Mutations in a nanobody against a MoaD family protein

The target was a MoaD family protein from Halanaerobiales: MSVEVKFHSLFRINLKSRGHKYQIENEINVRELIDLLDSDYDDYFSKKLLDAGKISPGSIILLNGENVIHLDGLDTKIKDGDKVTLFPPSAGG

The starting nanobody, numbered sequentially rather than by an antibody scheme, was: DVQLVESGGGLVQAGGSLRLSCAASGFTFSSSSMYWGRQAPGKGREWVSGINSDGSRTAYASSVKGRFTISRDNAKNTLYLQMNNLKPEDTALYYCAKIEVIEDDDGELDLITYWGQGTQVTVSS

Modelled complex:
Amino acid sequence: MSVEVKFHSLFRINLKSRGHKYQIENEINVRELIDLLDSDYDDYFSKKLLDAGKISPGSIILLNGENVIHLDGLDTKIKDGDKVTLFPPSAGG
Amino acid sequence: DVQLVESGGGLVQAGGSLRLSCAASGFTFSSSSMYWGRQAPGKGREWVSGINSDGSRTAYASSVKGRFTISRDNAKNTLYLQMNNLKPEDTALYYCAKIEVIEDDDGELDLITYWGQGTQVTVSS
């Protein structure tokens, strides 16, 4: 299974990366994708996106352009060829 | 023209309760996730709570979990924040917010945040 993860806003700036493509042997959900990212980035993504294991207020996770809060949240299934875009919480000033 | 107007703030003693309202216009409220943020004196703005379009999913900052409840009435285009067991550290200007997903000129996704003017909540000890 292939999934493209795109980093935006402070993620892109702080990590100096626009994202990664992942090859994944098993079917996964959004929570498991964050766990995979955490293994590569020293828990950076869960610390920014989650609060007590739930999507923190102001965090935006898009699956193919749709906010997962309108789907199954962290339990939303990821399919082959999906694009996941991550925006850290930002108060805007 | 997105407009968000907060109300219901005031002065309350610690342990007390307030209910904030946000009247929304200029967009399809029932299709939008909605958020509360706050800004305490001398601090940056922080996210407090969020709710999806039909109210089936909610999120809370750990500092307010169990004390605050976000809700919405899509028939009235109104967002609510019920605040119970208030503490002096909850003193802040409270803002209603809408986050819109947009596509930039390069075809990449980005966000625009619309903020209301805020309503002041002051909790005396």

All structures and binding outcomes described here were computed, not measured.

The first mutant was L111F, in CDR3, where the leucine lay against target I60 and F87. Predicted affinity fell, and the starting sequence remained the reference. The mutant could not be placed on the target with confidence, so its contacts offered no explanation, although the ring may have been too large for the space.

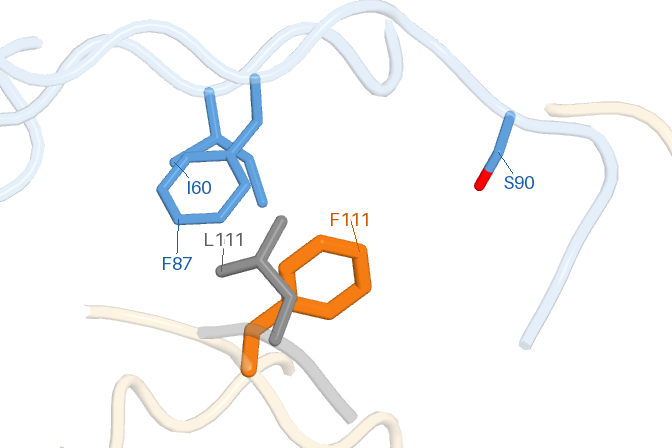
L111F beside target I60, F87 and S90, with the old side chain in gray, the new one in orange and target residues in blue. The close-ups each come from a single predicted structure, whose polar contacts are dashed; a bond that most other predictions lack is treated as absent in the text.

L109S changed another CDR3 leucine, which touched target L62 and hydrogen-bonded through its backbone to target H8. The calculation disfavored it. Again there was no reliable model of the complex. Serine could in principle make the same backbone bond, so the loss of nonpolar surface was the likelier cause.

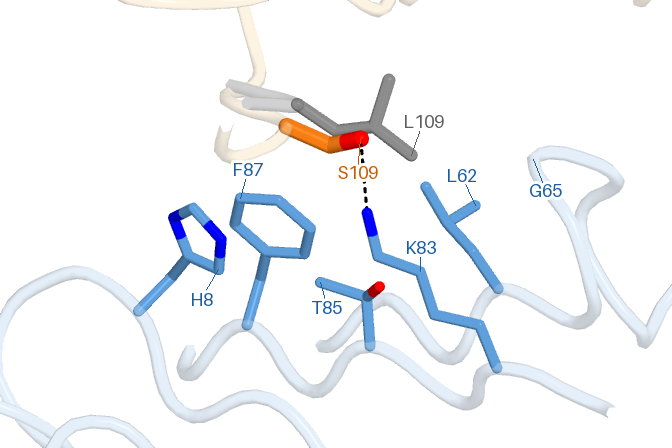
L109S with target H8, L62, G65, K83, T85 and F87.

In CDR1, S31Q lengthened a serine that only grazed target H70. Predicted affinity was essentially unchanged, and the serine was kept. Glutamine stayed just as marginal to the interface, and a hydrogen bond that appeared between nanobody Y35 and target N67 brought no evident benefit.

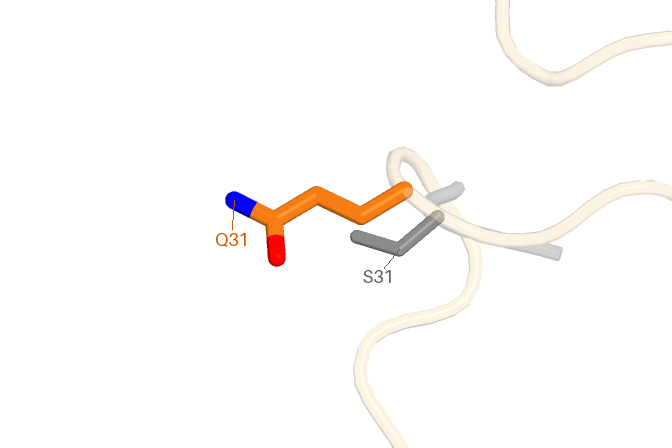
S31Q, with no target residue near enough to be drawn.

R57Y replaced a CDR2 arginine that rested on target I69 and D72, hydrogen-bonded to the backbone of L71 and D72, and formed a salt bridge with D72. Predicted affinity increased, and this mutant became the reference. The tyrosine kept the contact with I69 but also lay against target K54 and hydrogen-bonded to the backbone of I55, while nanobody T58 gained a backbone hydrogen bond to K54. A rigid ring against the aliphatic parts of lysine and isoleucine, together with the new bonds, probably outweighed the lost charge pair.

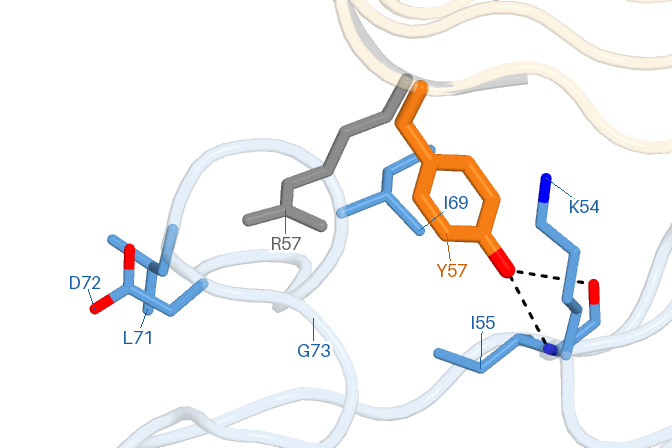
R57Y among target K54, I55, I69, L71, D72 and G73.

Also in CDR2, N52V removed an asparagine that both touched target I69 and hydrogen-bonded to its backbone. Relative to the R57Y reference, predicted affinity decreased. Valine made contact with target I69 and H70, and nanobody S33 gained a hydrogen bond to H70, but these apparently did not replace the bond to the target main chain, which a valine side chain cannot form.

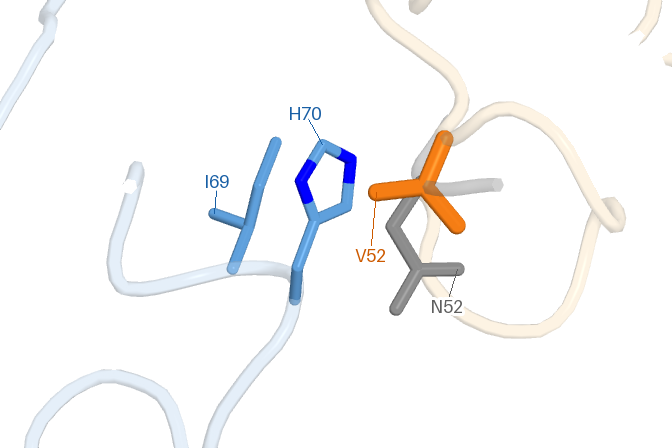
N52V next to target I69 and H70.

E108D shortened a CDR3 glutamate that formed salt bridges with target R12 and R18. The calculation had no clear preference, so glutamate stayed. Aspartate paired with target K6 instead, suggesting that an acid here could choose among several basic partners at little cost.

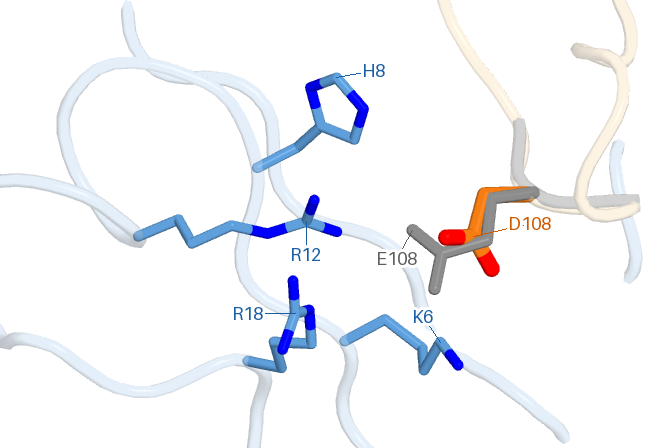
E108D with target K6, H8, R12 and R18.

L111P put proline in place of the CDR3 leucine that contacted target I60 and F87. This mutant was disfavored by the calculation. Proline reached only F87, and the neighboring nanobody D110 lost a contact with target H8. The shorter reach was a likely cause, perhaps compounded by proline's restriction of the loop backbone.

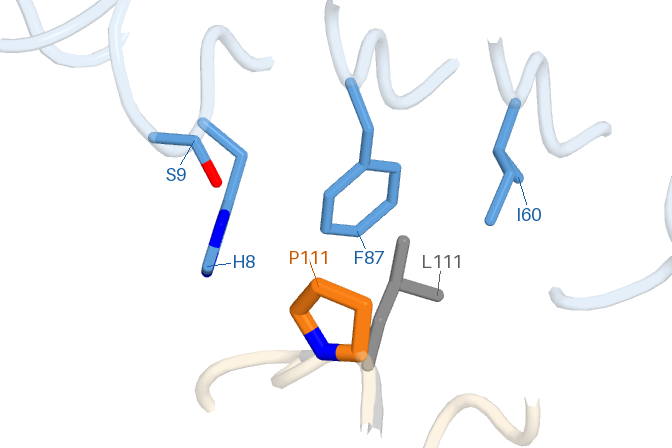
L111P near target H8, S9, I60 and F87.

S53Q altered a CDR2 serine that had hydrogen-bonded to target H70 in the starting model but scarcely reached it in the reference. Predicted affinity rose, and the mutation was carried forward with R57Y. Glutamine both lay against H70 and hydrogen-bonded to it. Its extra length presumably let the amide meet the imidazole comfortably while the rest of the side chain covered part of the ring.

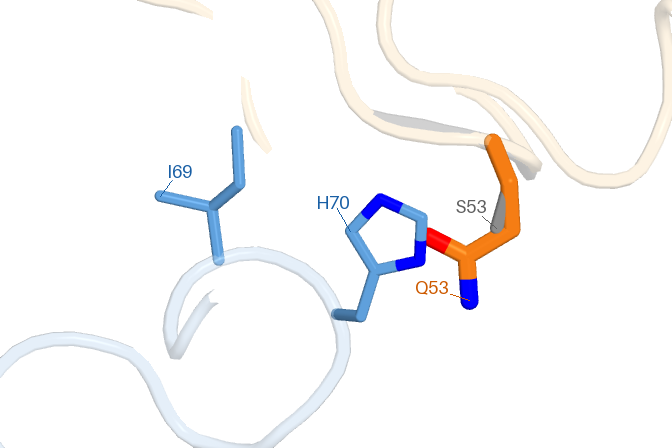
S53Q beside target I69 and H70.

On the S53Q/R57Y reference, L111I exchanged the leucine on target I60 and F87 for its β-branched isomer. Predicted affinity held steady, and leucine was retained. Isoleucine touched the same two residues, which suggested that aliphatic bulk of this size mattered more than where the chain branched.

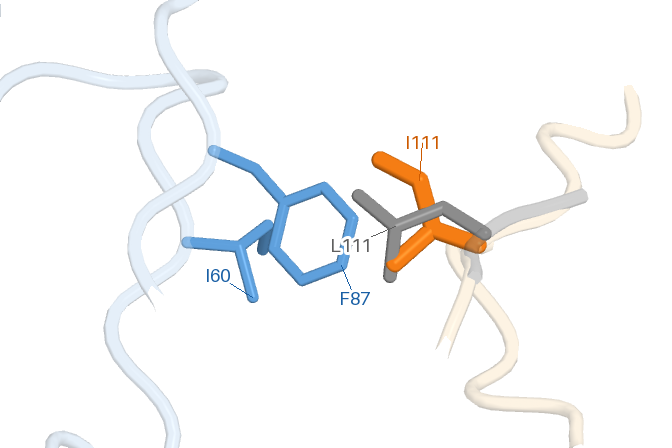
L111I against target I60 and F87.

S32M introduced methionine at a CDR1 position where serine made only glancing contact with target H70. There was no appreciable change in predicted affinity, and the mutation was dropped. Despite its length, methionine engaged H70 no more closely, much like glutamine at position 31.

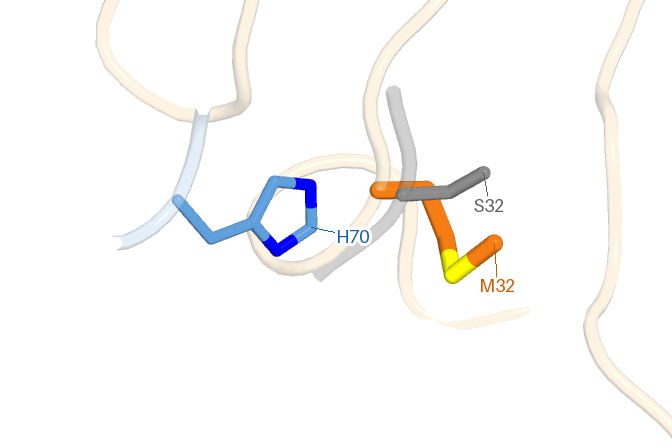
S32M near target H70.

D110Q removed the charge from a CDR3 aspartate that, in this reference, just brushed target H8 and F87. The calculation rated the mutant about level with the reference, which stood. Glutamine remained at the fringe of both residues, so the charge seemed unimportant. A contact between nanobody W115 and target G92 disappeared without apparent cost.

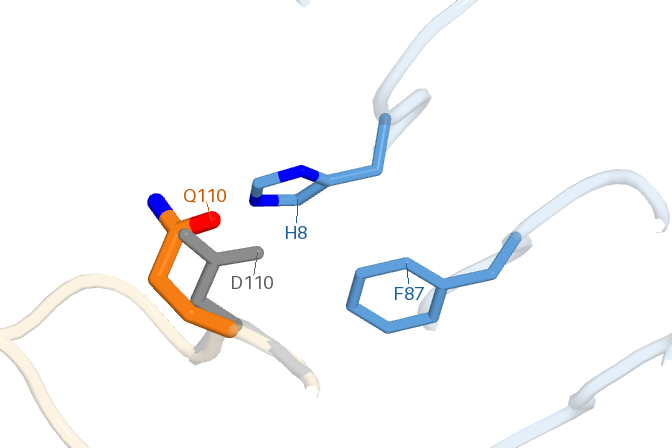
D110Q with target H8 and F87.

L109Y placed an aromatic ring where the CDR3 leucine had touched target L62 and made its backbone hydrogen bond to H8. It was favored by the calculation and joined S53Q and R57Y in the reference. Tyrosine preserved both interactions, extended across target N64, G65 and K83, and hydrogen-bonded to the backbone of N64. Nanobody G107 also gained a backbone hydrogen bond to K83, although nanobody E108 lost its salt bridge to target R18 and W115 its contact with target G92. The gain probably came from covering surface beyond the reach of leucine, with the hydroxyl anchoring the far end of the ring.

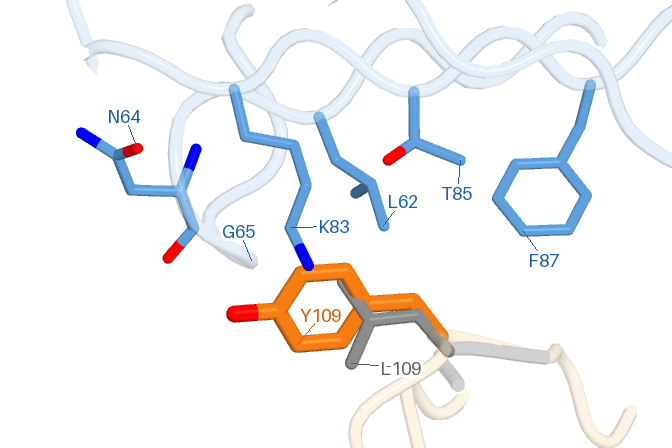
L109Y among target L62, N64, G65, K83, T85 and F87.

Next door, D110F put a ring in place of the aspartate that skirted target H8 and F87. Predicted affinity stayed close to that of the triple mutant, which remained the reference. Phenylalanine hardly met F87, and an added hydrogen bond from nanobody Y109 to the backbone of target G65 made no evident difference. Acid, amide and ring all behaved alike here, presumably because none was much buried against the target.

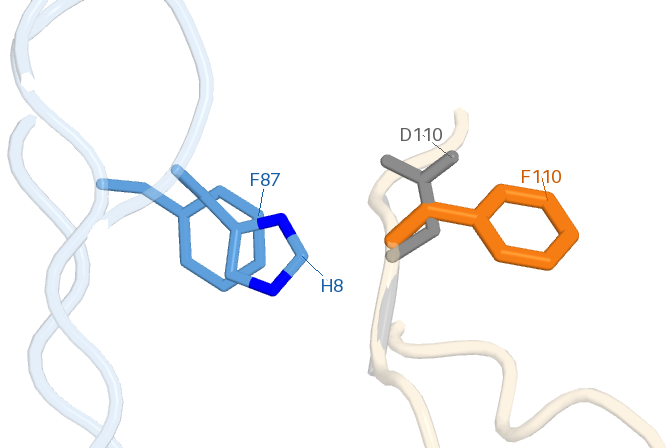
D110F near target H8 and F87.

L111I was then made in the presence of Y109, with the leucine still seated on target I60 and F87. Once more the calculation was indifferent, and the reference kept leucine. Isoleucine maintained both contacts, and framework residue W47 of the nanobody picked up one with target P89. The nearby tyrosine did not seem to have changed what position 111 would accept.

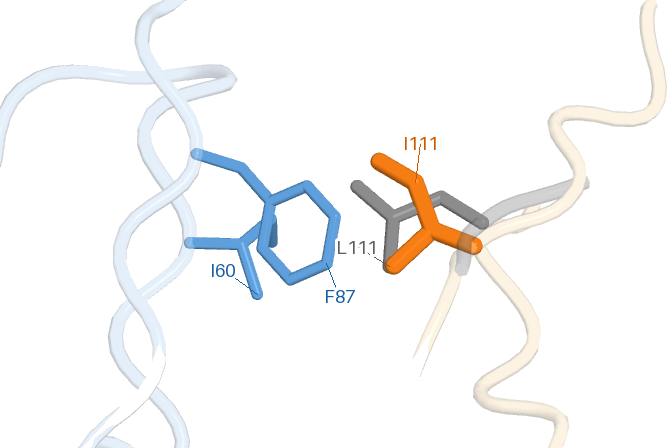
L111I in the Y109 background, with target I60 and F87.

Y109I replaced the tyrosine that spanned target L62, N64, G65 and K83 and bonded to the N64 backbone. Predicted affinity fell. Isoleucine kept the main-chain hydrogen bond to target H8, but its side chain settled on F87 and gave up the tyrosine's contacts. The bond from nanobody G107 to target K83 was also lost, as was the salt bridge that nanobody E108 made with target K6 in this reference. Taken with leucine and serine, this suggested that nonpolar bulk helped at 109, but that the ring's reach and polar tip added something more.

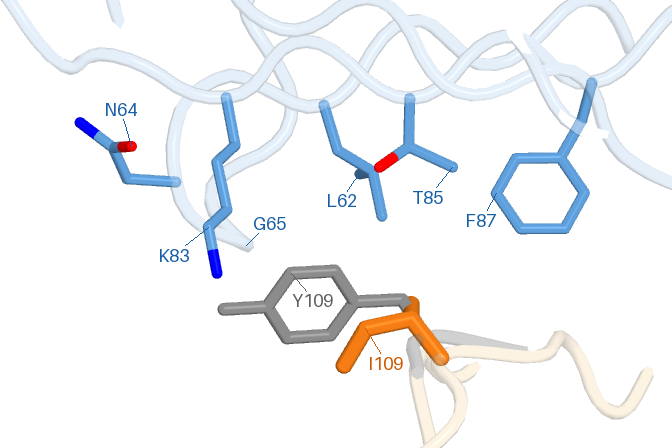
Y109I with target L62, N64, G65, K83, T85 and F87.

G50W introduced the largest side chain at a CDR2 glycine that lay just within reach of target P57. Predicted affinity decreased sharply. The tryptophan contacted target I55, P57 and I69 and hydrogen-bonded to the I55 backbone, but nanobody Y57 lost its packing against target K54. The indole probably crowded the site that Y57 already used, so its new contacts came at the expense of a better overall fit.

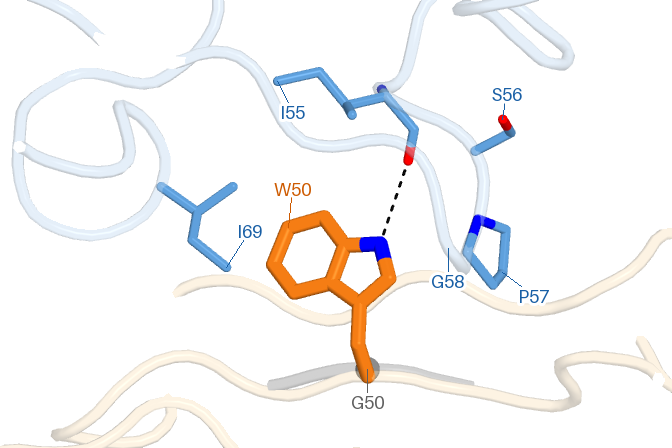
G50W among target I55, S56, P57, G58 and I69.

The best design of the series was S53Q/R57Y/L109Y, with a predicted affinity far above that of the start and an interface modelled with moderate confidence. Its sequence was: DVQLVESGGGLVQAGGSLRLSCAASGFTFSSSSMYWGRQAPGKGREWVSGINQDGSYTAYASSVKGRFTISRDNAKNTLYLQMNNLKPEDTALYYCAKIEVIEDDDGEYDLITYWGQGTQVTVSS

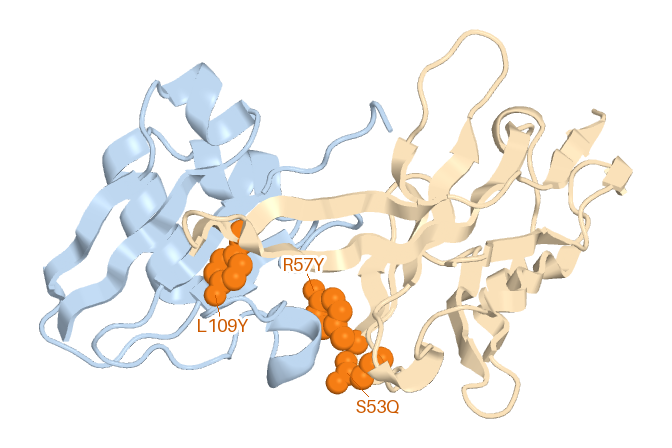
The whole final complex, with the target in pale blue, the nanobody in pale orange and the side chains of S53Q/R57Y/L109Y as orange spheres.

Overall, the predictions favored side chains that combined packing with a hydrogen bond, often to the target's main chain. In CDR2, that meant tyrosine at 57 against target K54, I55 and I69, asparagine at 52 on the I69 backbone, and glutamine at 53 reaching H70 in the target's helix. In CDR3, which covered the target's strands, it meant tyrosine at 109 running from L62 to N64 and K83, supported by leucine or isoleucine at 111 on I60 and F87. Either acid served at 108. Nanobody S33, W47, A59, S62, I99 and V101 also contacted the target in the final model, but were never varied.

The calculation disfavored valine at 52, serine or isoleucine at 109, phenylalanine or proline at 111 and, most strongly, tryptophan in place of the glycine at 50. Larger side chains at the peripheral positions 31, 32 and 110 left predicted affinity about where it was. Added size was favored only where it reached more target surface and, it seemed, had room to do so.